Biochemist: What surface of the target does this minibinder cover?

Structural biologist: A strand and the adjoining helix and loops on the Apple domain of Caenorhabditis elegans let-653. All structures and outcomes here come from comparing computed models, not from measurement.

Biochemist: The target is: CSGEYAFTYLSDRYMDQKSVIKWTTKANLEECLSDCLDEKSFECRSISFNRTDGGCHMSKDSQISRPEAIRLNNNPNYRIDYYENNC

The starting binder, our first template, is: GKYGFKIDKKSRKIYLILEEGGKEIVLLEVNIKKKGIEMIAKNEEFMDSPKARELAENIFAKPKNKKEFVKKLIKFNKTKEEAEKVADEIFNQ

The two are predicted to dock like this:
């Protein structure tokens, strides 16, 4: 890595529940990303953030390790997006 | 196997346990925070079990109120007293 904290963004995507290790609630996206970067009990490689309720789901997987687990959001009641660490 | 919960009041944590053959396997750690509940998978068996994940989400993800939460725990084979104890930890900020 170049030492910069860059996240790849995929709109209307989320990591499948079988790949999510940590579920919490954050006030905004920045806090969810920060929590992922600060996570100590596992290597957080990606998050799925729900803008509607602040749901912050963290995973050790990404498009590289488990591309099949990334799902398209088909539920109009959720405004959820996927972010992964480029490093 | 049979699902259960253990409560650590000192640390304000709840653990989802799978009992198999007289042994307890910790599947999920539930941390009670001022602004909500945080869940962390502690075992790949939790990751591989849709039933265990659905159970955890139904109980902890968005409880409507203390009364409904107690009802859910009683269906999960907890006594009313144990269920109320867990509910107090969650709804008593």
């Amino acid at each position: 890595c170049s030492g910069e904290y860059a996240f790849t963004y995929l709109s209307d995507r989320y990591m499948d529940q079988k790949s999510v290790i940590k579920w919490t609630t954050k006030a905004n996206l920045e806090e969810c990303l920060s929590d992922c970067l600060d996570e100590k009990s596992f290597e957080c490689r990606s998050i799925s953030f729900n803008r509607t309720d602040g749901g912050c789901h963290m995973s050790k997987d990404s498009q590289i390790s488990r591309p099949e687990a990334i799902r398209l959001n088909n539920n109009p009641n959720y405004r959820i997006d996927y972010y992964e660490n480029n490093c | 196997g049979k699902y259960g919960f253990k409560i650590d009041k000192k640390s304000r944590k709840i653990y989802l346990i799978l009992e198999e053959g007289g042994k307890e396997i910790v599947l999920l750690e539930v941390n009670i925070k001022k602004k909500g509940i945080e869940m962390i998978a502690k075992n790949e068996e939790f990751m591989d079990s849709p039933k265990a994940r659905e159970l955890a989400e139904n109980i902890f993800a968005k409880p409507k109120n203390k009364k409904e939460f107690v009802k859910k725990l009683i269906k999960f084979n907890k006594t009313k007293e144990e269920a109320e104890k867990v509910a107090d930890e969650i709804f008593n900020q």

What comes of valine in place of the binder's Leu28, in strand 3, and threonine in place of Arg53, in helix 2?

Structural biologist: This variant ranks worse. Neither design is placed reliably on the target, so contacts cannot say why.

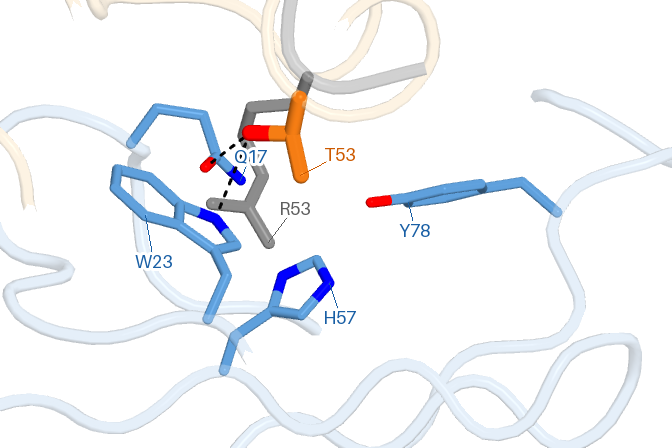
Threonine (orange) in place of Arg53 (gray), with target Gln17, Trp23, His57 and Tyr78 (blue), the old binder overlaid on the new pose. Throughout, dashed lines are the polar contacts of just the one model drawn; some don't hold up in repeat predictions, and the text doesn't count them.

Biochemist: And threonine in place of Glu38 with isoleucine in place of Met39, in strand 4?

Structural biologist: The predicted effect is negative, again without a dependable pose to interpret.

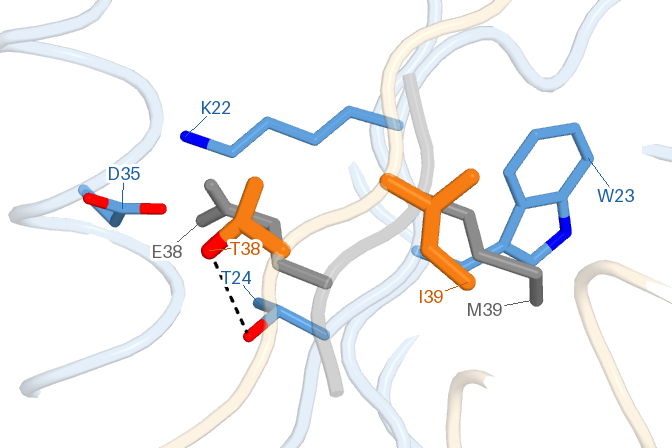
Threonine and isoleucine in place of Glu38 and Met39, with target Lys22, Trp23 and Thr24.

Biochemist: Leucine in place of Arg53 and serine in place of Glu57, in helix 2?

Structural biologist: Worse too. Two charges go, but the binder's placement remains uncertain.

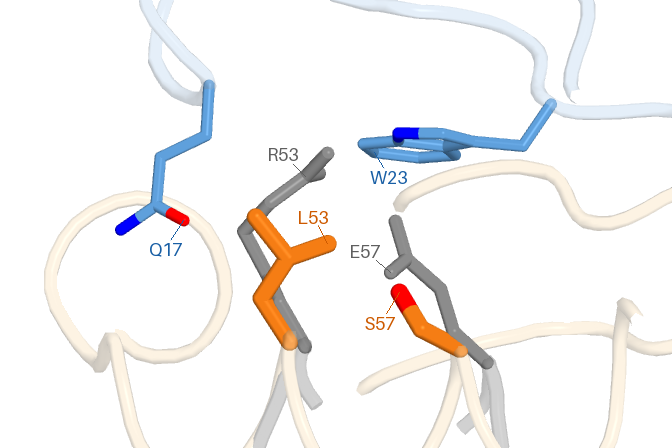
Leucine and serine in place of Arg53 and Glu57, overlaid, with target Gln17 and Trp23.

Biochemist: Glutamate in place of Lys23, in strand 3, and valine in place of loop residue Asn77?

Structural biologist: That ranks better and becomes the template. Neither new residue touches the target consistently, so direct contacts do not explain the gain.

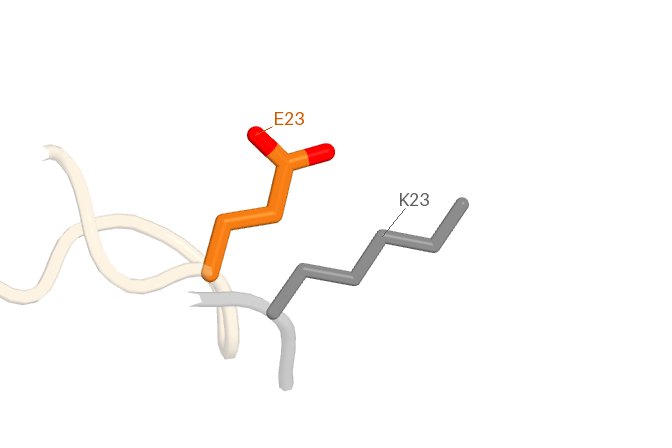
Glutamate in place of Lys23, with no target residue nearby.

Biochemist: Glutamate in place of Ser11, isoleucine in place of Met39 and lysine in place of Asn58?

Structural biologist: A weaker binder is expected. Like methionine, isoleucine rests against target Trp23 and shares a backbone hydrogen bond with it. The other edits, in a loop and helix 2, make no lasting contact, leaving the cause unclear.

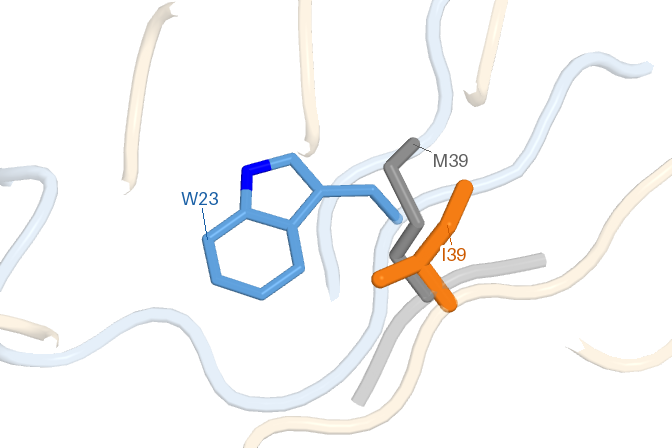
Isoleucine in place of Met39, with target Trp23.

Biochemist: Valine in place of Ala56, serine in place of Thr79 and asparagine in place of Gln93?

Structural biologist: The predicted effect is positive, and all three carry forward. From helix 2, valine reaches target Trp23, where alanine had no regular contact. The two loop edits stay off the interface, so added hydrophobic packing is a plausible cause, though not isolated.

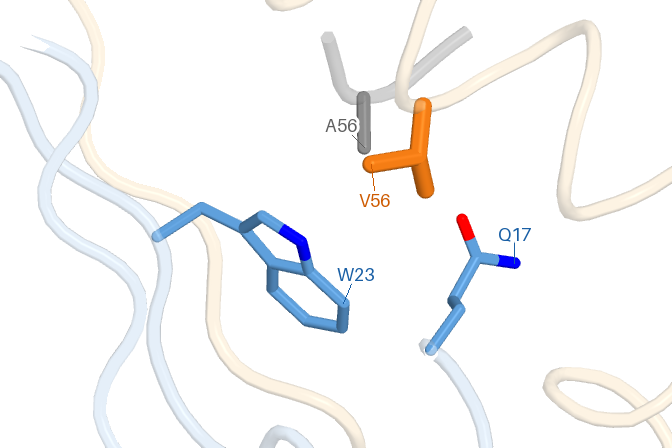
Valine in place of Ala56, with target Gln17 and Trp23.

Biochemist: Leucine in place of Ala41, tyrosine in place of Glu44 and histidine in place of Val56?

Structural biologist: This ranks far worse, with no reliable pose. In the template, Ala41 in strand 4 fits against target Ile21 and Trp23, Val56 meets that same tryptophan, and Glu44 in helix 1 forms a salt bridge with target Arg66. Crowding or the lost charge could be responsible.

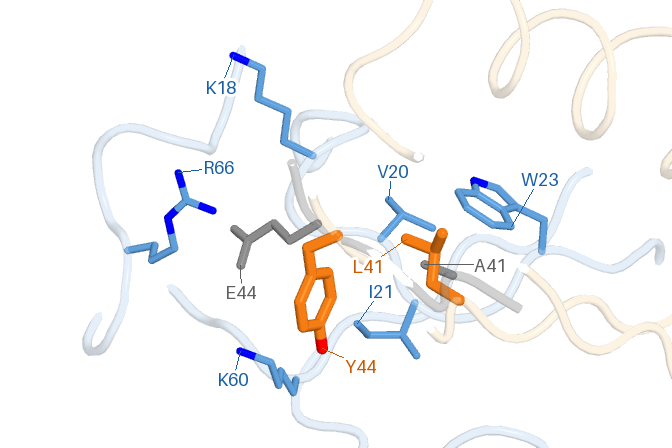
Leucine and tyrosine in place of Ala41 and Glu44, with target Ile21, Trp23 and Arg66.

Biochemist: Lysine in place of both Asp48 and Arg53?

Structural biologist: A much weaker binder is expected, and its placement is uncertain. Asp48, in helix 1, lies near the like charge of target Asp16 but also against target Lys18, which might repel a lysine. The template's salt bridge from Arg53 to target Asp16 may suffer too.

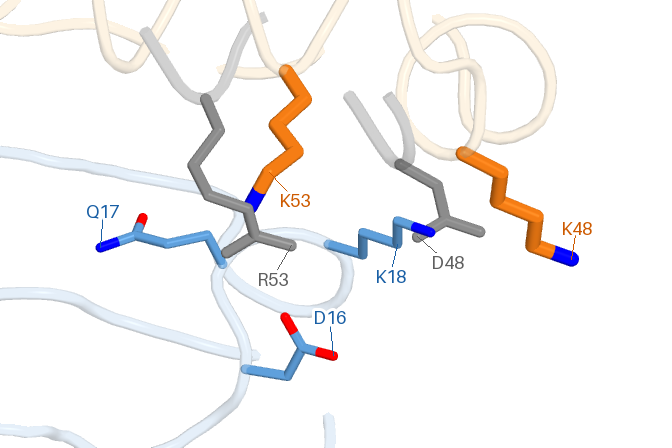
Lysines in place of Asp48 and Arg53, with target Asp16, Gln17 and Lys18.

Biochemist: Valine in place of Ile40, in strand 4, and asparagine in place of Arg53?

Structural biologist: It ranks about level, so the template stays. Asparagine loses the bridge to target Asp16 but still meets target Gln17. Valine settles against target Lys22, which isoleucine only grazed, and the binder's Ser49 gains a backbone hydrogen bond to target Gln17, perhaps compensating.

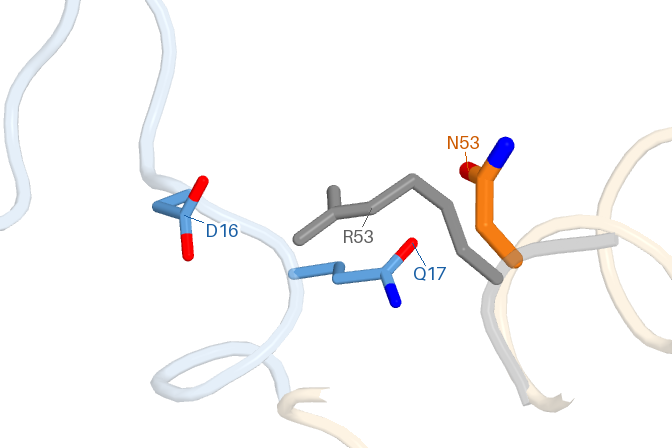
Asparagine in place of Arg53, with target Asp16 and Gln17.

Biochemist: Methionine in place of Ala41 and tyrosine in place of Arg53?

Structural biologist: The predicted effect is negative. Methionine keeps the backbone bond to target Ile21 and reaches target Val20, but binder positions 41, 47 and 56 lose target Trp23. Tyrosine gives up the salt bridge. These losses may outweigh the new contacts.

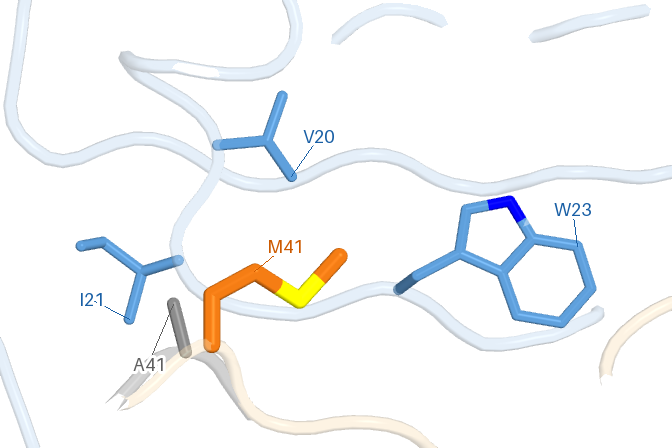
Methionine in place of Ala41, with target Val20, Ile21 and Trp23.

Biochemist: Tryptophan in place of Glu38 and phenylalanine in place of Val56?

Structural biologist: Far worse, with no trustworthy pose. Tryptophan cannot replace Glu38's salt bridge to target Lys22, and phenylalanine may be too bulky beside target Trp23.

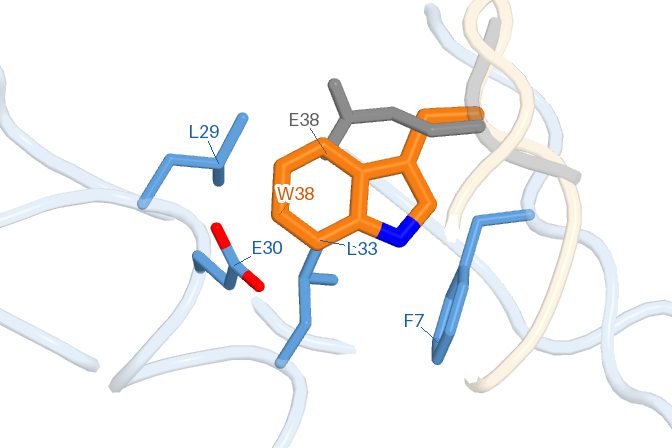
Tryptophan in place of Glu38, overlaid, with target Phe7, Leu29, Glu30 and Leu33.

Biochemist: Histidine in place of both Glu38 and Glu57?

Structural biologist: This also ranks far worse and cannot be placed confidently. Glu57 only brushes target Gln17, so losing Glu38's charge pairing seems the likelier cause.

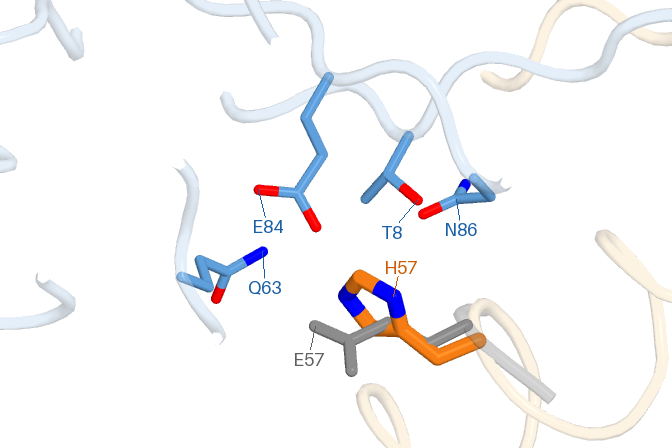
Histidine in place of Glu57, overlaid, with target Thr8, Gln63, Glu84 and Asn86.

Biochemist: Leucine in place of Glu38 and arginine in place of loop residue Lys62?

Structural biologist: The predicted effect is strongly negative, and the pose is doubtful. Lys62 pairs with target Asp53, as arginine in principle could, whereas leucine offers target Lys22 no charge.

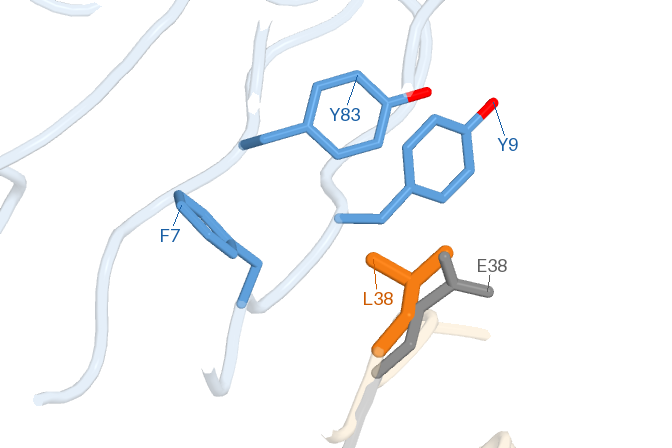
Leucine in place of Glu38, overlaid, with target Phe7, Tyr9 and Tyr83.

Biochemist: Isoleucine in place of Glu38 and glutamate in place of Lys85, in helix 4?

Structural biologist: Again a much weaker binder is expected, with no settled pose. Lys85 has no regular target partner, which points to the lost Glu38 bridge, although position 38 is never edited alone.

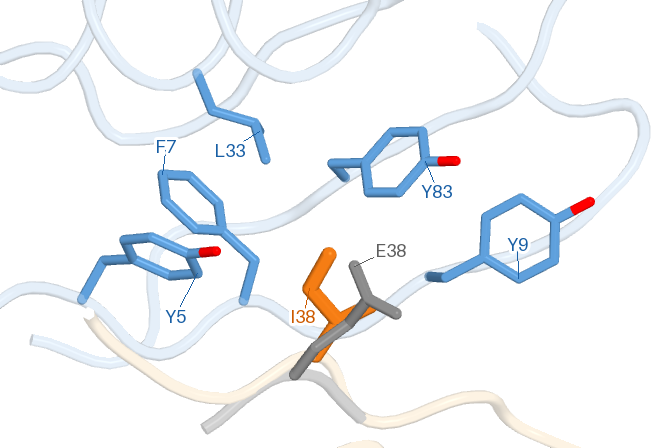
Isoleucine in place of Glu38, overlaid, with target Tyr5, Phe7, Tyr9 and Tyr83.

Biochemist: Arginine in place of loop residue Lys35 and tryptophan in place of Met39?

Structural biologist: This ranks better, and both edits enter the template. Position 35 trades a salt bridge with target Glu31 for a glancing contact with target Thr25. Tryptophan keeps the backbone bond and spans target Val20 as well as Trp23, so its broad ring may supply the gain. The binder's Ala61 now meets target Trp23, while Ala41, Met47 and Val56 leave it.

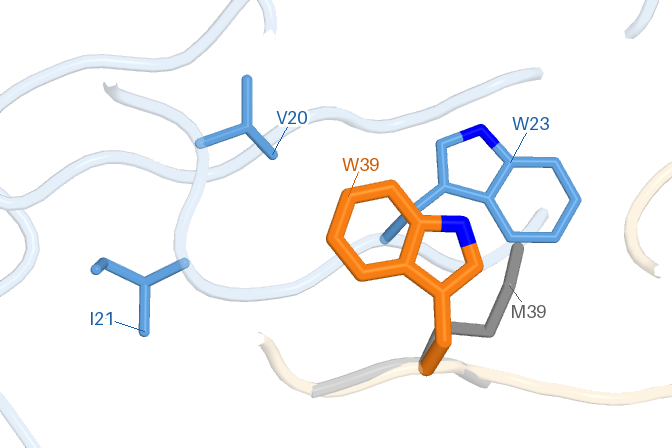
Tryptophan in place of Met39, with target Val20, Ile21 and Trp23.

Biochemist: Isoleucine in place of Trp39 and lysine in place of Arg53?

Structural biologist: That ranks far worse. Isoleucine holds target Trp23 but misses Val20, and lysine contacts target Gln17 instead of bridging to Asp16. Either loss could matter.

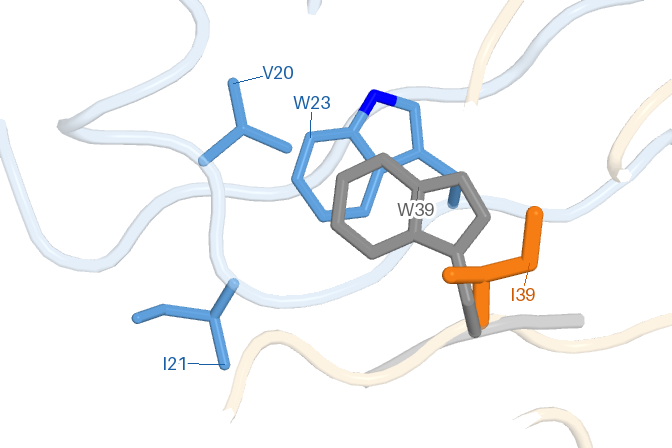
Isoleucine in place of Trp39, with target Val20, Ile21 and Trp23.

Biochemist: What about isoleucine in place of Trp39 with proline in place of Lys34?

Structural biologist: The predicted effect is strongly negative. Position 34 has no consistent contact either way, and target Val20 is again lost from position 39. That suggests the large ring matters, though proline could also distort its loop.

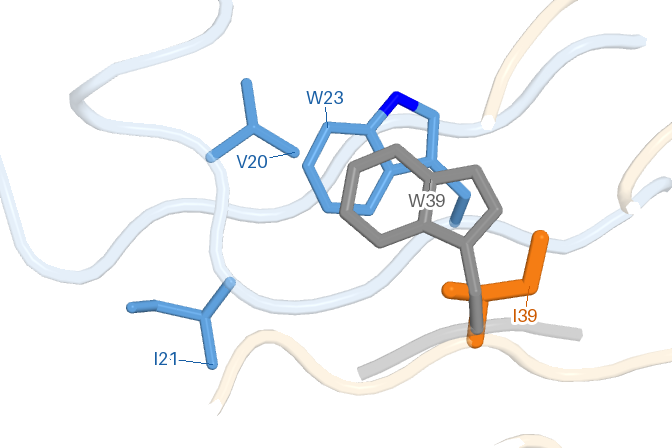
Isoleucine in place of Trp39, with target Val20, Ile21 and Trp23.

Biochemist: Glutamate in place of Trp39 and asparagine in place of Ala52, in helix 2?

Structural biologist: A far weaker binder is expected, without a reliable pose. Ala52 merely skims target Gln17, so putting a charge on the hydrophobic patch under Trp39 is probably the greater problem.

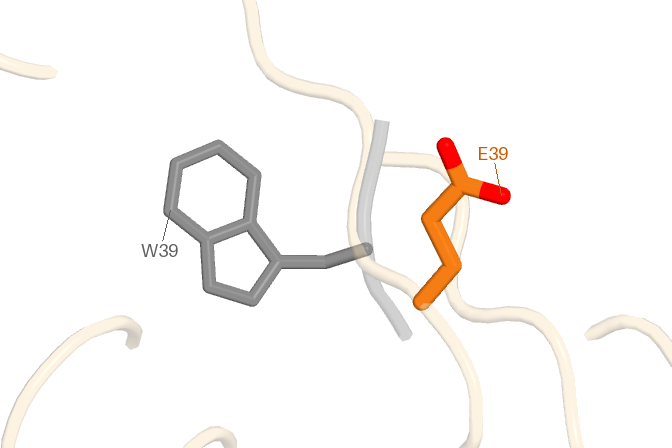
Glutamate in place of Trp39, overlaid, with no target residue nearby.

Biochemist: Which design ranks best overall?

Structural biologist: The template carrying Glu23, Arg35, Trp39, Val56, Val77, Ser79 and Asn93. It ranks far better than the start, and its interface is predicted with moderate confidence.

Its sequence is: GKYGFKIDKKSRKIYLILEEGGEEIVLLEVNIKKRGIEWIAKNEEFMDSPKARELVENIFAKPKNKKEFVKKLIKFVKSKEEAEKVADEIFNN

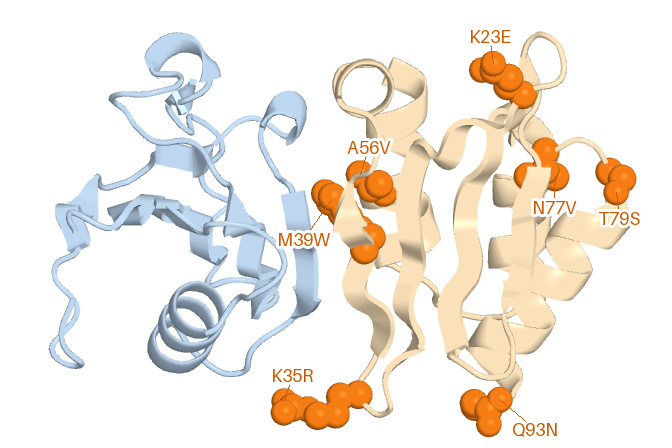
The final complex, with the target pale blue, the binder pale orange and side chains differing from the start as orange spheres.

Biochemist: So what does this target want from a binder?

Structural biologist: The predictions favor a strand whose backbone pairs with target Ile21 and Trp23. On it, they favor a large aromatic at 39 covering target Val20 and Trp23, a small residue at 41, and glutamate at 38 facing target Lys22.

Around that strand, Glu44 and Arg53 pair with target Arg66 and Asp16, though one variant loses the latter bridge without ranking worse. Asp48 lies against target Lys18, Met47 and Val56 against target Gln17, and Ala61 against target Trp23.

The predictions disfavor removing the charge at 38, or putting a smaller or charged residue at 39. More tentatively, since the edits come in combination, they argue against bulky residues at 41 and 56 and against replacing the acids at 44 and 48.